We began with a 74-residue minibinder set against a bacterial adenylosuccinate synthetase.

The target sequence: MKAYCTRVGGGPFPTELHDDIGERIRKVGAEFGSVTGRPRRTGWLDLPALRYAVRVNGLDGLAITKLDVLTGLEEIKVCVAYDTPSGRTTDFPHDDLERAVPVYKSLPGWKQDLASARSLDELPAECRDYLRFIETEAECRAVLVSVGSRREETIVLDDPFLR

The starting design: LKGVRIVRLSPDILAIFDEDGNLLAMVDRDELEEYFENIEEITPEELREYLEERGYDDVSDEVIEILMRFIRSQ

Here is the predicted structure of the unmutated complex.
Amino acid sequence: MKAYCTRVGGGPFPTELHDDIGERIRKVGAEFGSVTGRPRRTGWLDLPALRYAVRVNGLDGLAITKLDVLTGLEEIKVCVAYDTPSGRTTDFPHDDLERAVPVYKSLPGWKQDLASARSLDELPAECRDYLRFIETEAECRAVLVSVGSRREETIVLDDPFLR
Amino acid sequence: LKGVRIVRLSPDILAIFDEDGNLLAMVDRDELEEYFENIEEITPEELREYLEERGYDDVSDEVIEILMRFIRSQ
């Protein structure tokens, strides 16, 4: 999974960004079809959706990729819940998605270039806090993270949450 | 034996580790679909070249076969 959300096709994308932040994520993350050149839709991470995916797929671990794309943002938002006509829920609102409004938590961003990081300890504290927040809220460990597309840019994690 | 661990990290990501915890190979099915246009026609040789371009060298034929089954499964 990317450290942020993208979508290729149409349909509901409640955490979608239509501003300069969304465009920055698209540009820095090269979020375009490699053949078509079509821009992908970009947005904030959706924890209710991630929790659902973890449960229905029985995932024992996460691969969190493209952390480097978020470098330089002053704050990073994460959808932690939805407000629906039925009230606030931390569950993904499958039946009311078009009327659901994301509830965000803001986390501080990082400015440090991640490209040379080869271990969890070499990541900025804010980046480690972002990862820990995802693990806690998804109830699922990160097994690896990536700061680039190459093998040496993939960090295999010790169990950092339980350290 | 063989000493590989097959780890599913999302519906679309498969990672293969050795007994010592080293990452031998990893594929993201969504990225493969974009790179190859038709992942159903990917050959083992094409997958190997794709992995080598990304720094995954000396991937065994057995690991390639595991990844090929994953790519074609859905």

The binder's strands lay against those of the target. Binder L9 packed on target G61, A63, V143 and L144, with binder I13, F17, L23 and M26 extending that largely nonpolar contact. From its first helix, binder E34 made a salt bridge with target R40, while its second helix met target R150 and R151. All the structures and binding outcomes here came from computation, and none was measured. Each step was compared with the parent sequence, the best design up to that point.

We started with E53R, and predicted affinity was essentially unchanged. This residue in the binder's second helix hydrogen-bonded to target R150 through its backbone, and arginine did the same. A main-chain contact could plausibly survive even a reversal of charge. The parent sequence stayed.

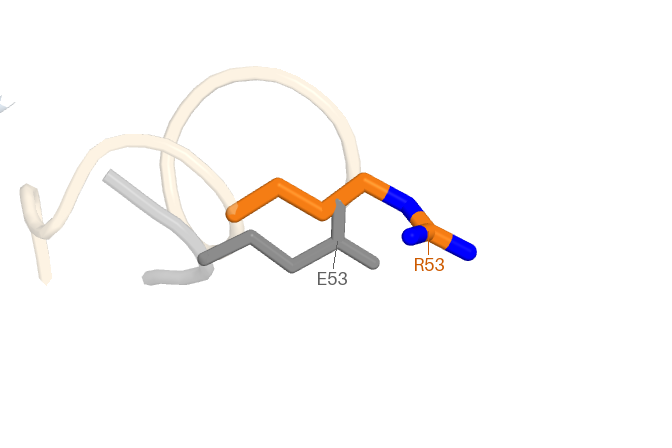
E53R, with no target residue close enough to draw; the close-ups show old side chains in gray, new ones in orange and target residues in blue. Dashes in these pictures mark polar contacts in a single prediction; some don't hold up in repeat predictions, and the text doesn't count them.

With L9Q, predicted binding was weaker. Leucine had reached from the binder's first strand to target G61, A63, V143 and L144, and with glutamine the binder could not be placed reliably. A polar amide was probably a poor match for that greasy patch, so leucine remained.

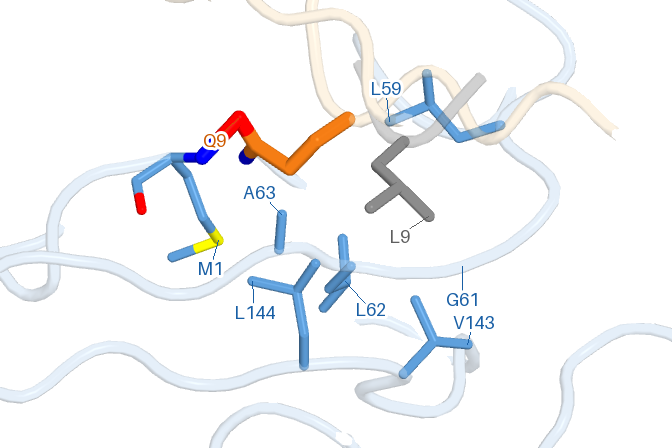
L9Q with target G61, A63, V143 and L144.

Next came F17Y+E37L, predicted to destabilize the complex. Binder F17, on the second strand, had rested on target V156, and binder E37, in a loop, on target V35. The variant had no dependable bound structure, and blame could not be divided between the swaps. Neither was kept.

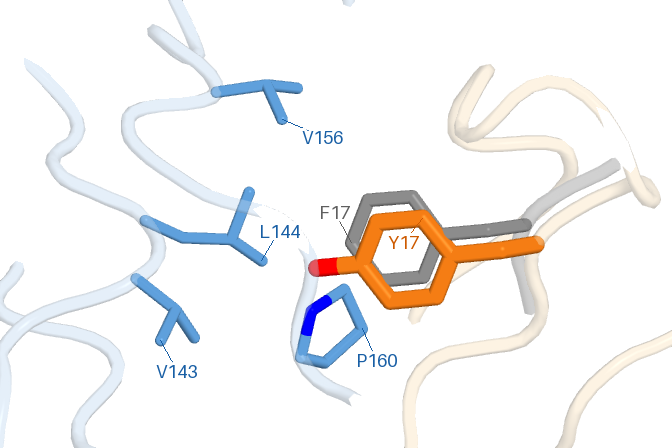
F17Y with target V143, L144, V156 and P160.

V27S left predicted binding about where it was. Neither valine nor serine at this position on the binder's third strand held a consistent contact with the target, which likely explained the indifference. We stayed with valine.

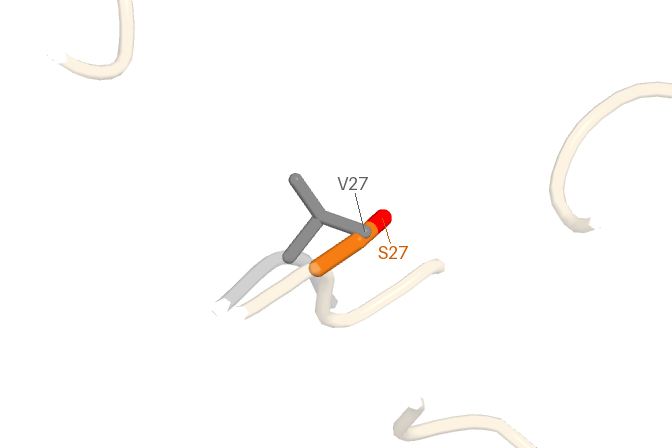
V27S, with no target residue near enough to appear.

For L23K+E37R, predicted affinity fell sharply. The binder's loop residue L23 had packed on target L144 and T154 and hydrogen-bonded through its backbone to target R151, while binder E37 had leaned on target V35. With positive charges at both positions, the binder's placement became uncertain. Either swap could have been responsible, and both were dropped.

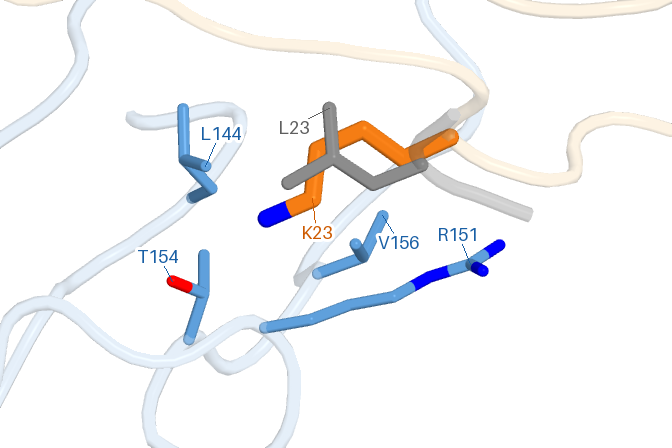
L23K with target L144, R151, T154 and V156.

S10R was predicted to destabilize the complex severely. The serine, on the binder's first strand, had only grazed target L59, so its contacts hardly accounted for such a loss. With arginine no clear binding position emerged, perhaps because a long side chain had no room there. Serine stayed.

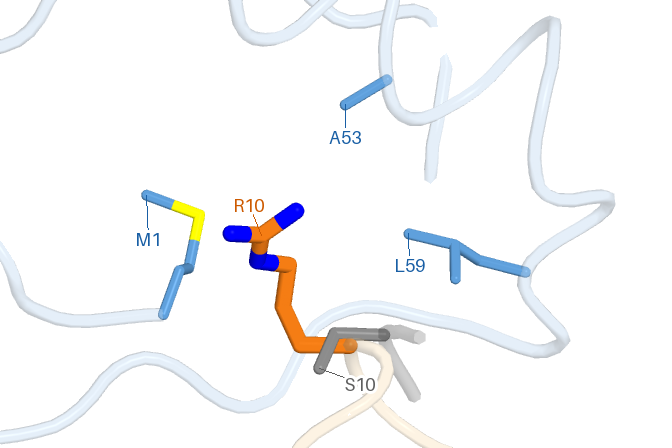
S10R with target M1, A53 and L59.

Then came L23D, and predicted binding was much weaker. In place of leucine's packing on target L144 and T154, there was no trustworthy arrangement of the two proteins. A short, charged side chain presumably could not cover that surface. This swap, also discarded, showed that changing position 23 alone could do great damage.

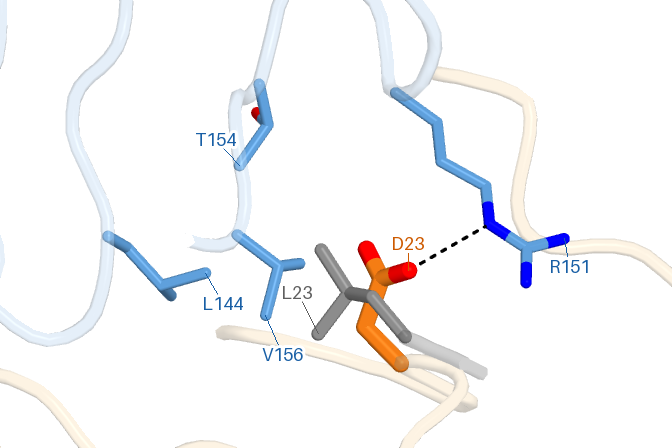
L23D with target L144, R151, T154 and V156.

With E34M, predicted affinity rose. Glutamate in the binder's first helix had formed a salt bridge with target R40. Methionine instead packed on target E31, F32 and R40, and made a main-chain hydrogen bond with target S34. Meanwhile, binder D30 took up a salt bridge and a backbone hydrogen bond with target R40, and binder E31 paired with target K66. An uncharged side chain seemed to settle better against this loop, leaving the charge pairing to its neighbors. This became the parent sequence.

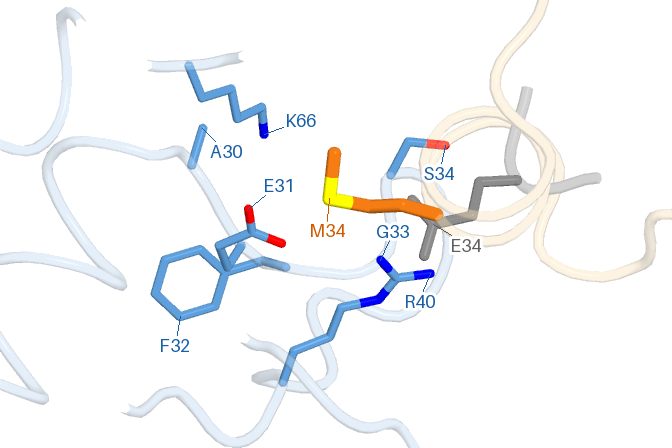
E34M with target E31, F32, S34, R40 and K66.

S10E made predicted binding far weaker. In the new parent sequence, binder S10 hydrogen-bonded to the backbone of target M1 and A63 and paired main chains with target G61. Glutamate held on only to M1. Binder E37 also lost its contacts with target G33, S34 and V35, and a new contact between binder P11 and target N57 did not compensate. Together with the arginine result, this suggested a tight site suited to a small hydroxyl side chain. Serine was retained.

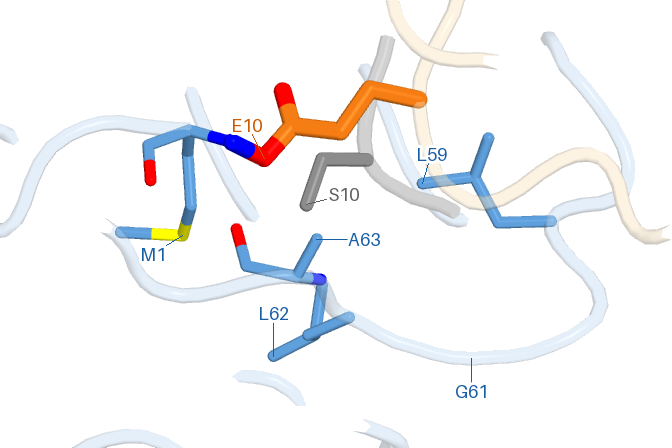
S10E with target M1, G61 and A63.

The pair P11V+F17L was predicted to stabilize the complex. At binder loop position 11, valine only brushed target A53, N57 and L59, as proline had. At position 17, leucine touched target V156 more lightly than phenylalanine had. These contacts did not explain the gain, and neither swap could be credited alone. Both entered the parent sequence.

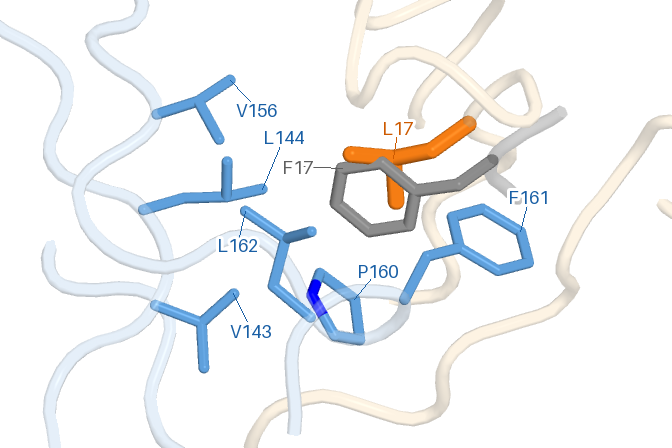
F17L with target V143, L144, V156 and P160.

After E53D, predicted affinity held steady. The shorter acid kept the backbone hydrogen bond to target R150. Glutamate, arginine and aspartate had now behaved alike, suggesting that the main chain did the work at this position. The parent sequence kept glutamate.

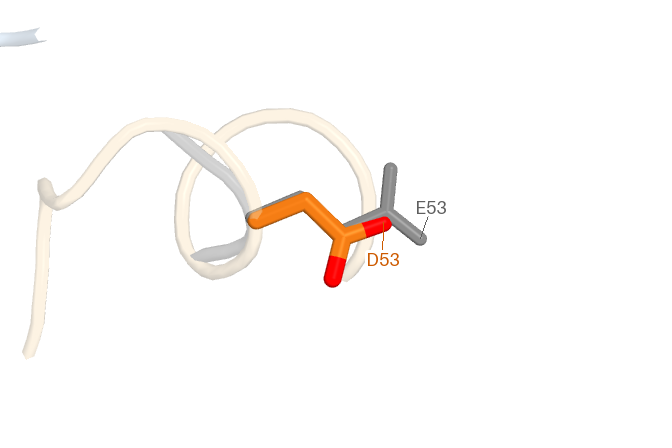
E53D, with no target residue within drawing distance.

Predicted affinity fell with K2E+M34E. Binder position 2, in a loop, had no lasting target contact either way. At position 34, glutamate formed salt bridges with target K2 and R40, but it gave up methionine's packing on target A30, E31 and F32 and brought its charge close to target E31. Binder D30 also lost its own salt bridges to target K2 and R40. Although two swaps were involved, the result agreed with the earlier preference for methionine: the acid may have displaced a neighbor's interactions while adding repulsion. We kept neither.

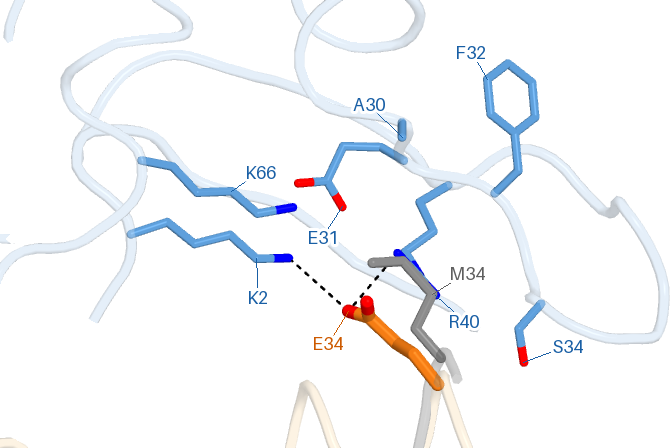
M34E with target K2, A30, E31, F32 and R40.

V7A+M34Q made no real difference to predicted binding. On the binder's first strand, alanine touched target F161 where valine had touched target D60, and binder L9 picked up contact with D60. Glutamine at position 34 still packed on target F32 and R40, kept the main-chain bond to target S34, and hydrogen-bonded to the backbone of target A30 and F32. A neutral polar residue thus seemed workable there, though the two swaps might have offset each other. The parent sequence was unchanged.

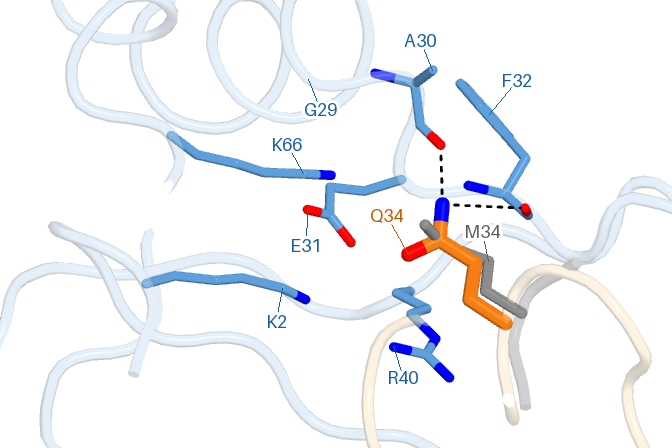
M34Q with target A30, E31, F32 and R40.

With R54Q, predicted affinity dropped steeply. Both residues, in the binder's second helix, made the same main-chain hydrogen bond with target R151. The visible loss lay elsewhere, as binder E37 gave up its packing and hydrogen bonds with target T36. Arginine may have helped hold the binder in shape, but the local contacts offered no explanation. It stayed in place.

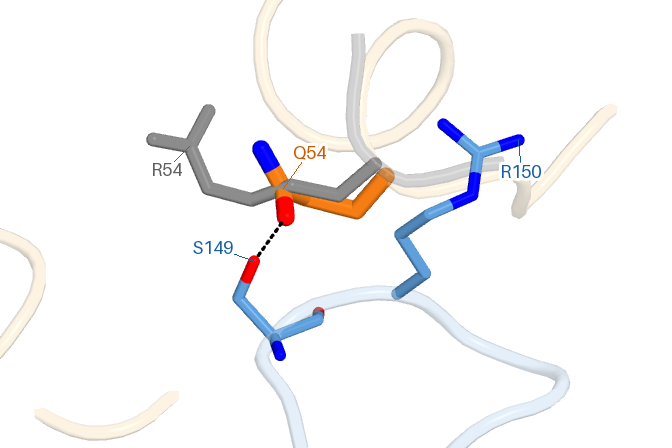
R54Q with target S149 and R150.

L17H+L23F was predicted to destabilize the complex greatly. Histidine at binder position 17 skimmed target D159, where leucine had skimmed target V156. At position 23, leucine had been packing on target T154; phenylalanine added target L144 and V156 and kept the backbone bond to target R151. Broader contact evidently did not guarantee a better fit, though either swap could have caused the loss. Both were set aside.

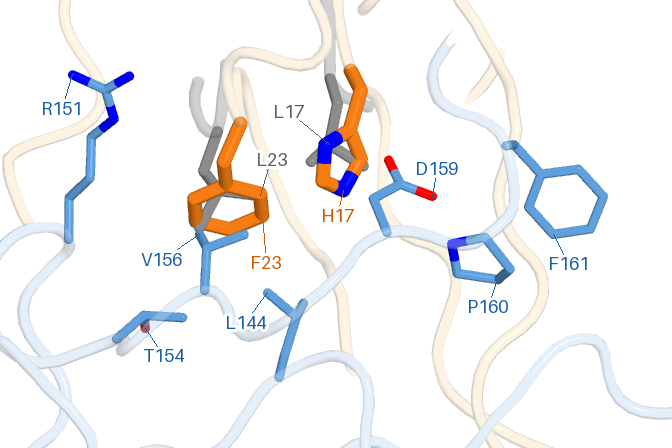
L17H+L23F with target L144, R151, T154, V156 and D159.

L23M also gave much weaker predicted binding. Methionine preserved the backbone bond to target R151 but packed on target L144 instead of T154. Since even this mild, nonpolar replacement fared badly, the site probably depended on leucine's branched shape as well as its greasiness. Leucine remained.

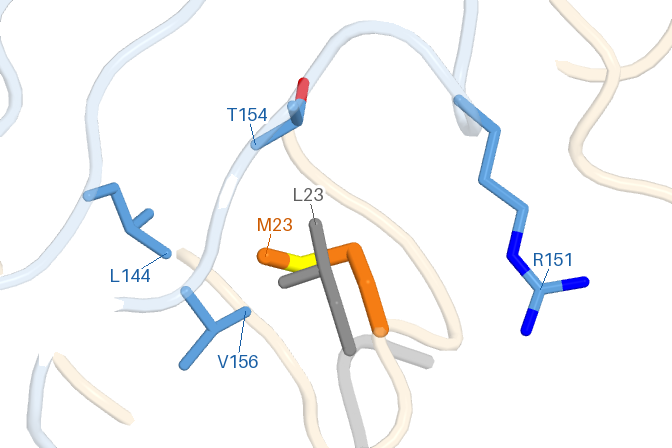
L23M with target L144, R151, T154 and V156.

With V7L, predicted binding was stronger. Leucine packed on target D60, as valine had, while binder R8 gained contact with target L59 and binder L9 with D60. The longer side chain may have seated the first strand more snugly against this loop. The L9 contact had also appeared with V7A+M34Q, however, so it was unlikely to be the whole explanation. This swap joined the parent sequence.

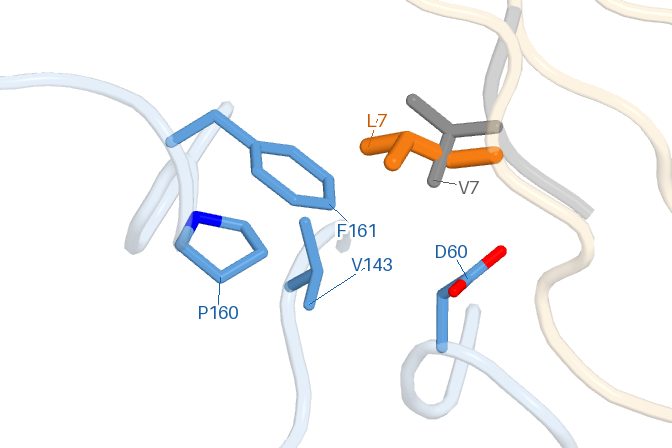
V7L with target D60, V143, P160 and F161.

I13Y left predicted affinity roughly level. Isoleucine on the binder's second strand had packed on target A63. Tyrosine also reached target T65 and L144, and binder L9 gained a main-chain bond with A63. But binder S10 lost its hydrogen bonds to target M1, G61 and A63, so gains and losses may have cancelled. Isoleucine was kept.

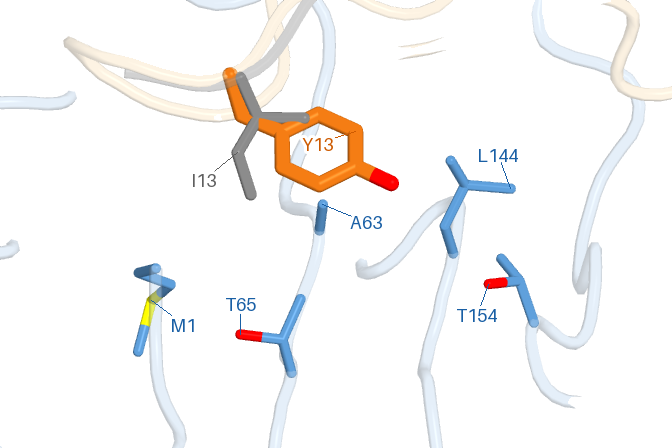
I13Y with target M1, A63, T65 and L144.

The best design overall therefore carried V7L+P11V+F17L+E34M. Its predicted binding was far stronger than that of the starting design, and its interface was modelled with confidence.

The final sequence: LKGVRILRLSVDILAILDEDGNLLAMVDRDELEMYFENIEEITPEELREYLEERGYDDVSDEVIEILMRFIRSQ

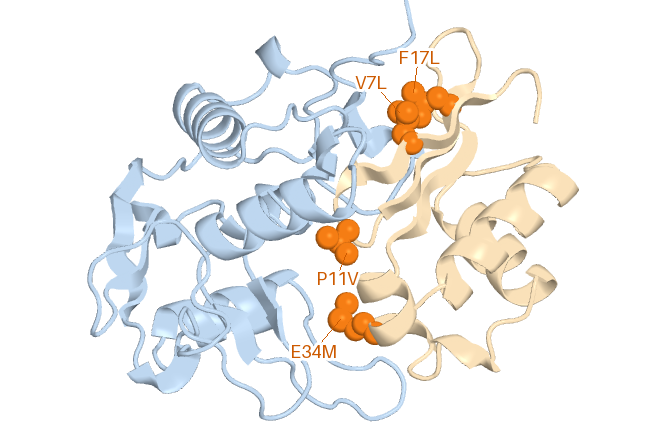
The whole final complex, with the target in pale blue, the binder in pale orange and side chains that differ from the start as orange spheres.

So what did this target want? The predictions favored a binder strand laid closely along target L59 to A63, with leucine at binder position 7 against target D60, leucine at 9 on the nonpolar patch around target V143 and L144, and a small serine at 10 bonding to the target's backbone. They also favored leucine specifically at binder position 23, against target T154. Valine at 11 and leucine at 17 were supported only as a pair.

At the target loop around F32, the predictions favored an uncharged residue at binder position 34, methionine or possibly glutamine. Nearby, binder D30 and E31 paired with target K2, R40 and K66, and binder E37 bonded to target S34 through T36, although those binder positions were never varied alone. Arginine was preferred to glutamine at binder position 54, while positions 13, 27 and 53 tolerated the swaps tried.

The changes to avoid, by these predictions, were a polar residue at binder position 9, a large charged one at 10, an acid at 34, and the loss of L23 or R54. An added salt bridge or a wider contact was not enough by itself to raise predicted affinity.